Substitutions in a minibinder against a Symploca crystallin family protein

The surface covered by the binder consisted of a short stretch of strand and its neighbouring loops, where exposed leucine and isoleucine side chains lay among basic residues and a run of asparagines. It belonged to a beta/gamma crystallin family protein from an unclassified Symploca. All structures and binding effects described here were computed, not measured.

Target sequence: MSSIDSKLQELHTIPGVEDLSQENAATCSGGAITLYGLRNHRGANISFQGGAISNLNNLNFGDRASSIEITGNKPWRLWARPNFGGLSKIFLPGKYNLGIILNNNVESIARID

Starting minibinder, 74 residues: SEEVLMKFKEEFAAIAEANMDADDASPFVREVAKLVLRYSNKYGMDIDKLIKVLREYLRSELMEKIIKKLKELQ

In silico complex, binder last:
Amino acid sequence: MSSIDSKLQELHTIPGVEDLSQENAATCSGGAITLYGLRNHRGANISFQGGAISNLNNLNFGDRASSIEITGNKPWRLWARPNFGGLSKIFLPGKYNLGIILNNNVESIARID
Amino acid sequence: SEEVLMKFKEEFAAIAEANMDADDASPFVREVAKLVLRYSNKYGMDIDKLIKVLREYLRSELMEKIIKKLKELQ
């Protein structure tokens, strides 16, 4: 086996490719939301990895969210009524205490894709 | 009456949007109370019916503050 063939094989096997794949897989994970029953991300909580929840009352969490955390890179919209109705706001990834309108008043949510 | 109620809801939604991120409820409560009184005084809307409509959007704590403010402004 010639020394040239070994060098070509080394060039095709770049360690950065595996690292890049792992980083790409991590950055491709969707956004998740956690709703907290108390402010400052405390108390009882429930999390969703995506999709939409048309009525949080069906999960015993309607009108309970006081703070939220959104991870990843997808925003979420939160509504004051079931079935994506009423007053609402879109939140980018981050940690938030809900303002006076949505605090203890959220009944539906959806990830914005 | 239905047209007037739709206008009331539109103005309420604008006040709520302006206060969506507020931590202090006092300006919001005052503006909503003023809105209720304006529609009662200018358009003859029943205050109790306007309050019932607002309860569809606002939790009890905020509604109690609005009702208290209404009594202060009357």

In the starting model, Phe12 and Ala16 of binder helix 1 and Tyr57 of helix 3 rested against target Leu87. In the loop after helix 1, Met20 lay against target Lys89, Ile101 and Leu102, Asp21 formed a salt bridge with Lys89, and Ala22 shared a backbone hydrogen bond with target Ile100. From helix 2, Ala25 met Ile100 and Phe28 met both isoleucines. Binder Arg59, in the loop after helix 3, hydrogen-bonded to the target backbone at Ile100 and Asn103.

Swapping in p.Ala13Lys left the design a stronger predicted binder. Neither the alanine nor the lysine at this helix 1 position kept a steady contact with the target, so the contacts did not explain the gain. The mutant became the working design, the one on which further substitutions were made and against which they were judged.

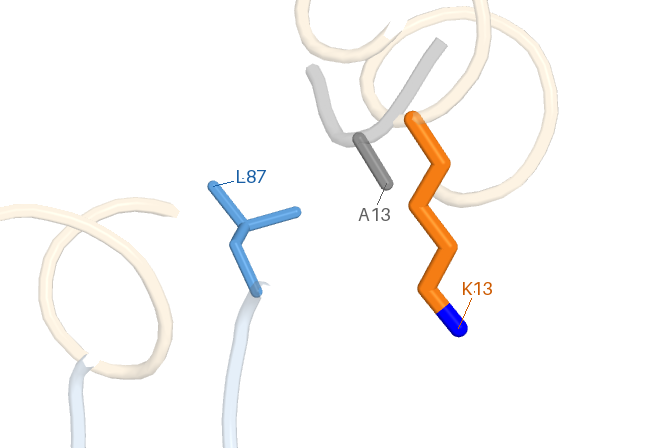
The p.Ala13Lys substitution near target Leu87, with the old side chain in gray, the new one in orange and the target residue in blue. In every panel, a dashed line is a polar contact in that particular model; a bond that most other predictions lack is treated as absent in the text.

For p.Ala22Tyr, predicted affinity went down. The backbone hydrogen bond from this loop position to target Ile100 survived, but the tyrosine lost the alanine's close fit against that residue. The ring may have been too large to settle there. Ala22 was kept.

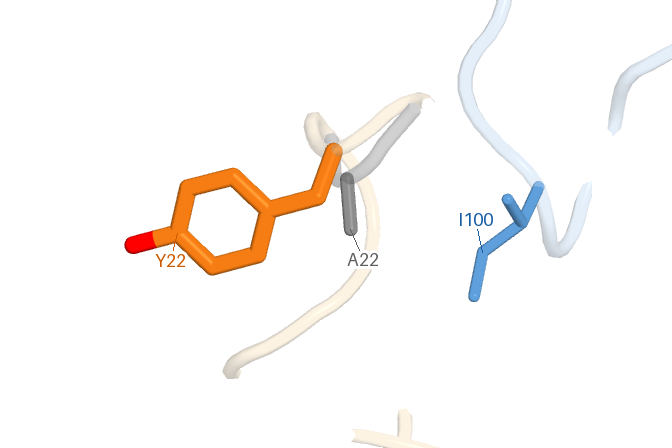
The p.Ala22Tyr substitution beside target Ile100.

Introduced into helix 3, p.Tyr57Gln was a roughly neutral change for modelled binding. The tyrosine had leaned on target Leu87, whereas the glutamine lay against Gly86 and made a backbone-to-backbone hydrogen bond with Leu87. Binder Leu58, Arg59 and Ser60 gained contact with target Leu87, Arg81 and Asn105, respectively. However, Arg59 left Asn105, and binder Asp23 lost a salt bridge to target Arg39. Gains and losses may have cancelled, and the substitution was not carried forward.

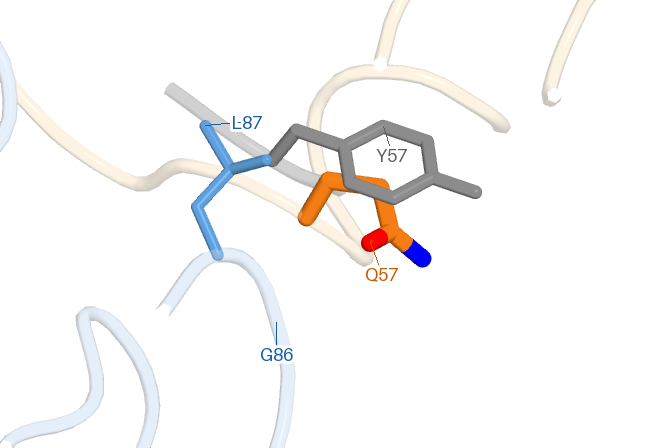
The p.Tyr57Gln substitution with target Gly86 and Leu87.

In terms of predicted binding, p.Asp21Gly was a long step backward from the working design. The salt bridge to target Lys89 gave way to glancing contact with Lys89 and Gly99, and binder Ala22 no longer nestled against target Ile100. Losing the charge pair was the likely cost, perhaps compounded by a more flexible loop. Asp21 stayed.

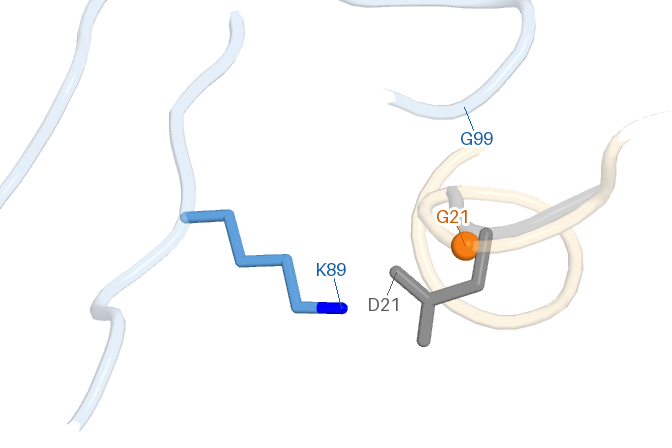
The p.Asp21Gly substitution near target Lys89 and Gly99.

With p.Ala16Met in place, computed binding fell. The longer helix 1 side chain kept target Leu87 and also reached Ile101, but binder Phe12 and Tyr57 both came away from Leu87. The methionine appeared to crowd out its own neighbours, and it was dropped.

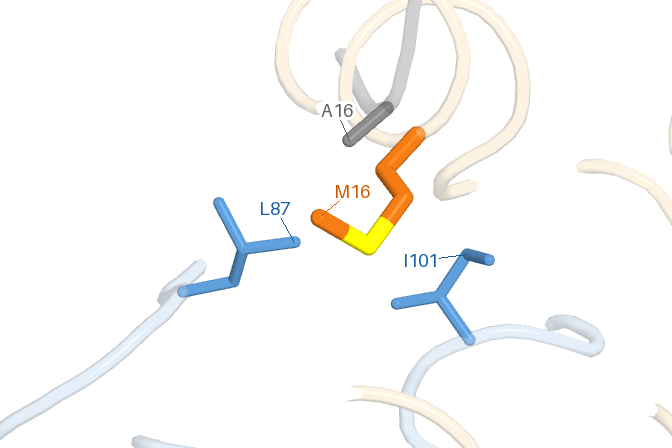
The p.Ala16Met substitution with target Leu87 and Ile101.

The next mutant was p.Asp23Glu/p.Arg59Asn, and the prediction was enhanced binding. Both positions lay in loops. Asp23 had paired with target Arg39, while Glu23 only brushed Ile100 in this model. Arg59 had formed a salt bridge with target Asp63 and a hydrogen bond to the Asn104 backbone. Asn59 bonded to the Asn103 backbone instead and stayed against Asn105, which gained a hydrogen bond from the backbone of binder Tyr57. A compact amide may have suited this asparagine-rich target loop, but neither substitution was tested alone. Both entered the working design.

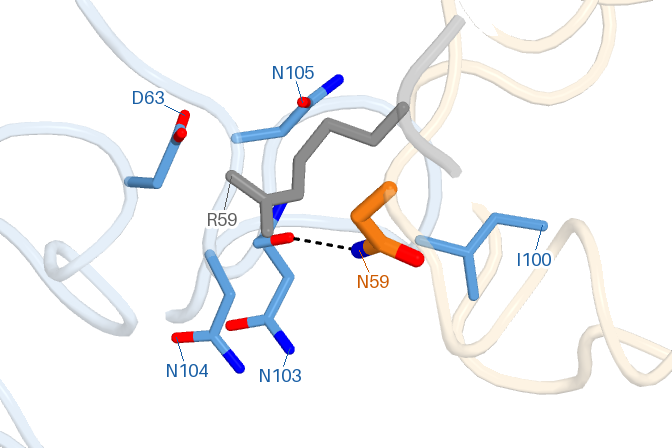
The p.Arg59Asn substitution among target Asp63, Ile100, Asn103, Asn104 and Asn105.

Swapping in p.Asn19Phe left predicted binding about as good as before. At this helix 1 position, old and new side chains alike only grazed target Ile100 and Ile101, so the added hydrophobic surface apparently found little to cover. Asn19 was retained.

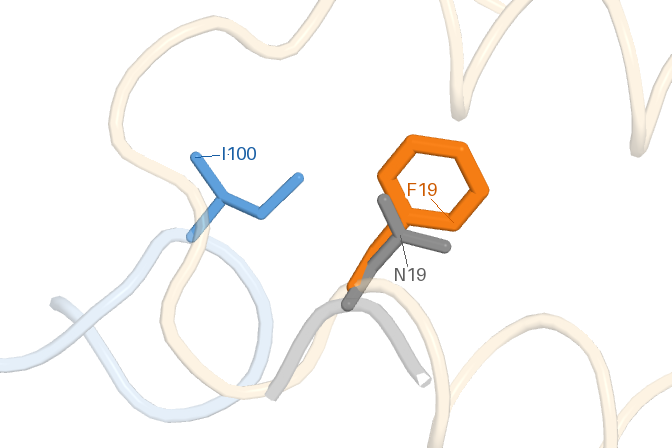
The p.Asn19Phe substitution near target Ile100.

For p.Phe28Ile/p.Leu58Lys, computed affinity was sharply down. In helix 2, isoleucine kept the phenylalanine's contact with target Ile101 but not with Ile100. In the loop, Leu58 had skimmed target Ile101 and Asn105, whereas lysine formed salt bridges with Asp63 and Glu107 and a hydrogen bond with Asn105. Binder Met20 gained target Ser88, but Ala22 lost its packing against Ile100, Tyr57 lost its bond to Asn105, and Asn59 switched from the Asn103 backbone to that of Ile100. The new charge pairs evidently did not offset the disruption, which could not be assigned to either substitution alone. Neither was kept.

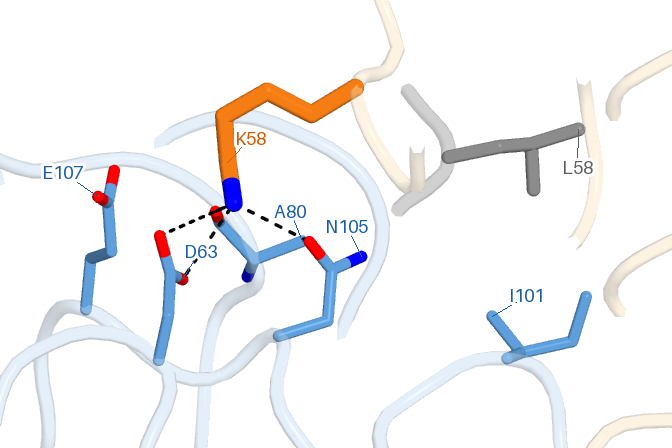
The p.Leu58Lys substitution with target Asp63, Ala80, Ile101, Asn105 and Glu107.

Introduced into helix 2, p.Ala25Leu was a major setback for predicted binding. The alanine had sat directly against target Ile100, and the mutant could not be placed reliably on the target. There were thus no new contacts to read, though a lack of room for leucine was plausible. Ala25 stayed.

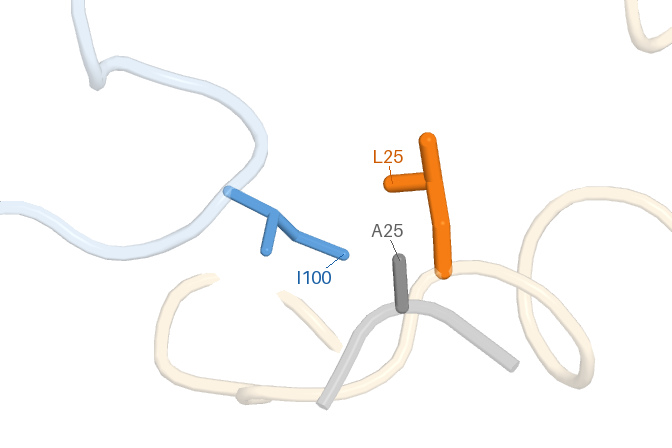
The p.Ala25Leu substitution and target Ile100.

In terms of modelled binding, p.Tyr57Gln, tried again on the current background, was an improvement over the working design. Like the tyrosine, the glutamine touched target Leu87 and bonded through its backbone to Asn105. It also lay against Gly86 and hydrogen-bonded to the Leu87 backbone, a natural partner for an amide. The same substitution had been neutral before p.Asp23Glu/p.Arg59Asn, so its value seemed to depend on context, possibly on nearby Asn59. Gln57 joined the working design.

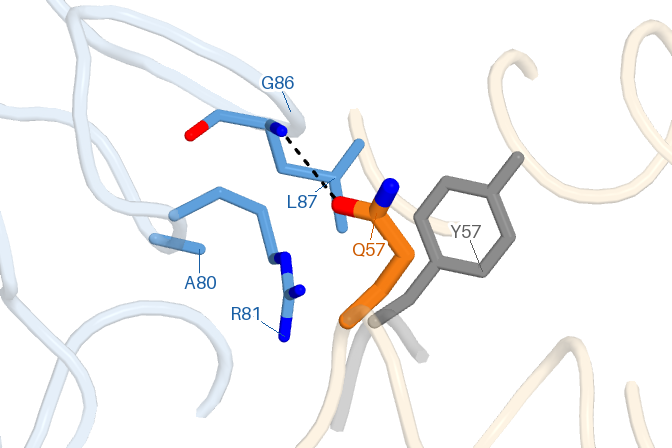
The p.Tyr57Gln substitution with target Ala80, Arg81, Gly86 and Leu87.

With p.Asp21Asn/p.Ala25Val in place, predicted binding fell. The neutral Asn21 made a hydrogen bond to target Lys89 in place of the salt bridge, while Val25 still met Ile100 as the alanine had. Lost charge, added bulk or both could have been responsible. The pair was set aside.

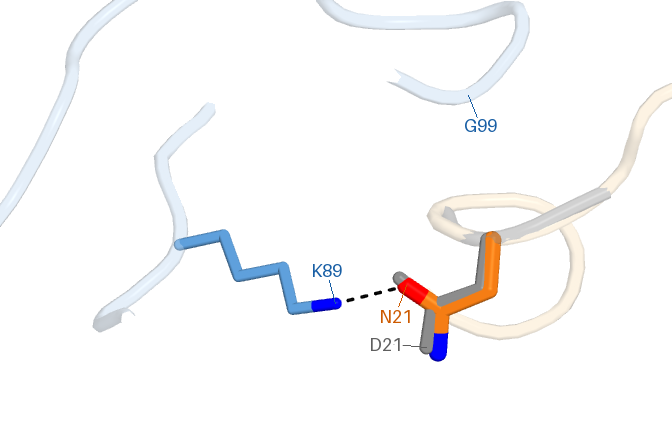
The p.Asp21Asn substitution near target Lys89 and Gly99.

Next came p.Leu58Glu, and the prediction was greatly reduced binding. The leucine had made only light contact with target Leu87, Ile101 and Asn105. Glutamate pressed against Leu87 and hydrogen-bonded to Asn105, and binder Ser60 and Leu62 gained contact with Asn105 and Ile101, respectively. Binder Gln57, however, lost its fit against Leu87 and its bond to Asn105, and now bonded to the Leu87 backbone through its own backbone. Leucine may have mattered by holding its neighbours in position, and it was kept.

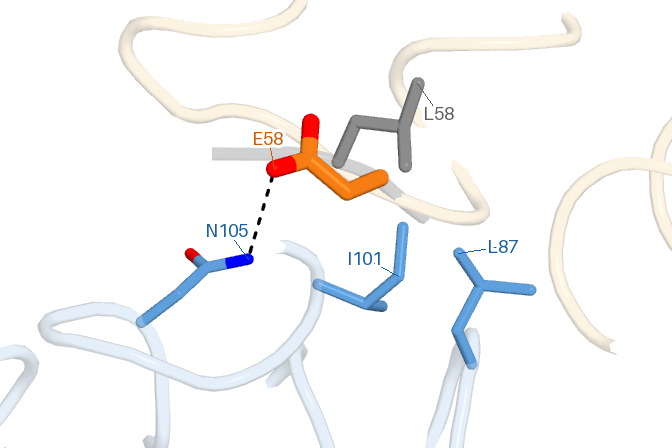
The p.Leu58Glu substitution with target Leu87, Ile101 and Asn105, the old binder laid onto the new pose.

Swapping in p.Asp21Tyr left a much weaker predicted binder. The ring lay against target Lys89 and Phe91, but the salt bridge was gone. As with glycine and asparagine, the result suggested that this loop position needed its negative charge. The working design was unchanged.

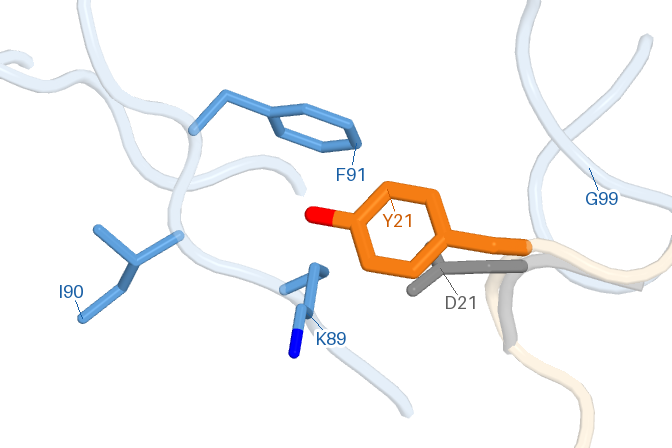
The p.Asp21Tyr substitution with target Lys89, Ile90, Phe91 and Gly99.

For p.Met20Asn/p.Asp21Tyr, expected affinity was far down. The shorter, polar Asn20 kept target Lys89 but gave up the methionine's hydrophobic contacts with Ile101 and Leu102. Tyr21 touched Lys89 and hydrogen-bonded to it, without the charge pair. Since p.Asp21Tyr was very costly alone, the share due to Asn20 remained unknown. Neither was adopted.

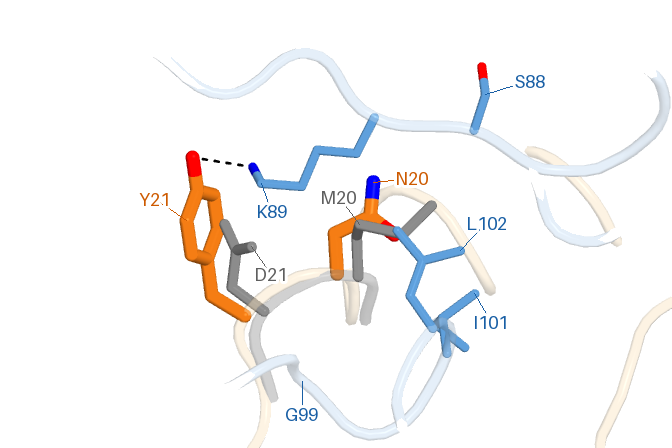
The p.Met20Asn/p.Asp21Tyr substitutions with target Ser88, Lys89, Gly99, Ile101 and Leu102.

Introduced together, p.Ala16Lys/p.Asp24Tyr were a severe setback for computed binding. Ala16 had rested on target Leu87, and loop residue Asp24 had only grazed Ile100. The mutant gave no trustworthy bound arrangement. A long, charged side chain beside Leu87 was a reasonable suspect given the methionine result, but Tyr24 could not be excluded. Both were discarded.

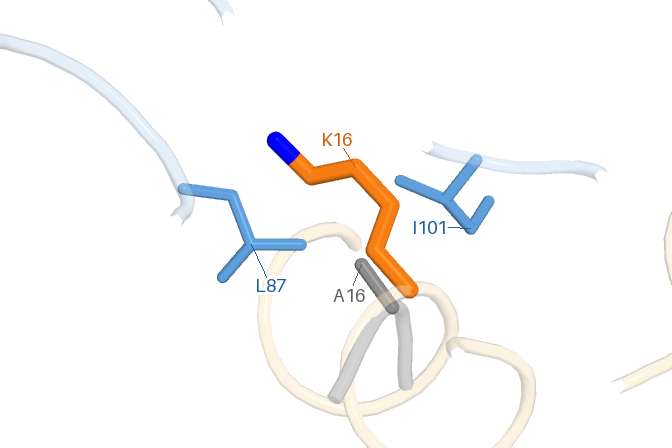
The p.Ala16Lys substitution with target Leu87 and Ile101.

In terms of predicted binding, p.Lys13Glu/p.Met20Phe was a large step back from the working design. Binder position 13 remained at the fringe of target Leu87, while Phe20 kept the methionine's partners and added target Leu87 and Ser88. The contacts did not account for the loss. Charge reversal near a target surface bearing basic residues, or a rigid ring in place of a flexible chain, might have contributed. The mutant was not kept.

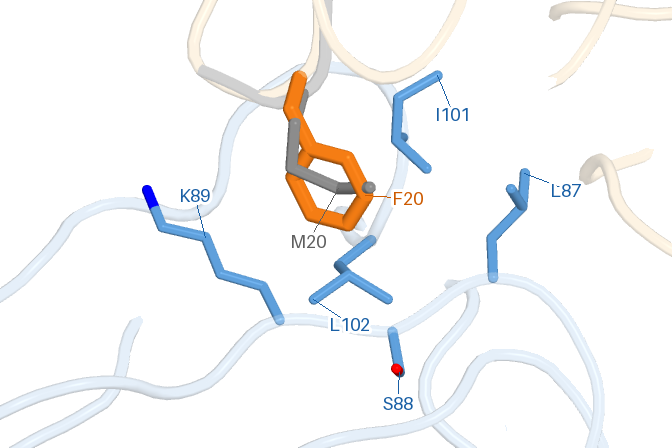
The p.Met20Phe substitution among target Leu87, Ser88, Lys89, Ile101 and Leu102.

The best design overall was p.Ala13Lys/p.Asp23Glu/p.Tyr57Gln/p.Arg59Asn, predicted to bind far better than the start. Its interface was modelled with confidence, and in that model binder Glu23 formed a salt bridge with target Arg39, while the backbone of binder Glu56 bonded to target Arg81.

Final sequence: SEEVLMKFKEEFKAIAEANMDAEDASPFVREVAKLVLRYSNKYGMDIDKLIKVLREQLNSELMEKIIKKLKELQ

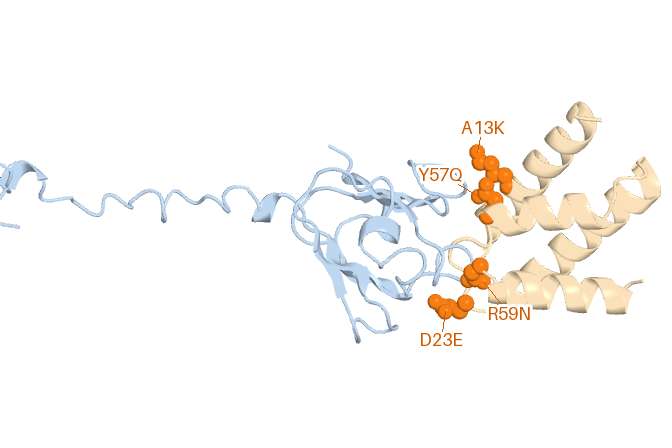
The whole final complex, with the target in pale blue, the binder in pale orange and the side chains that differ from the start as orange spheres.

The predictions favored a binder that covered target Leu87, Ile100, Ile101 and Leu102 with hydrophobic Phe12, Met20 and Phe28, together with small alanines at binder positions 16, 22 and 25. They favored an acidic residue at position 21 facing target Lys89, and amides at 57 and 59 that could bond to the target backbone at Leu87 and Asn103, although Asn59 was only tested alongside Glu23. Lysine at 13 and leucine at 58 were preferred despite little direct contact. They argued against enlarging those three alanines, removing the charge at 21 or placing a charge at 58, and more generally against gaining a contact at the expense of those that neighbouring residues already made.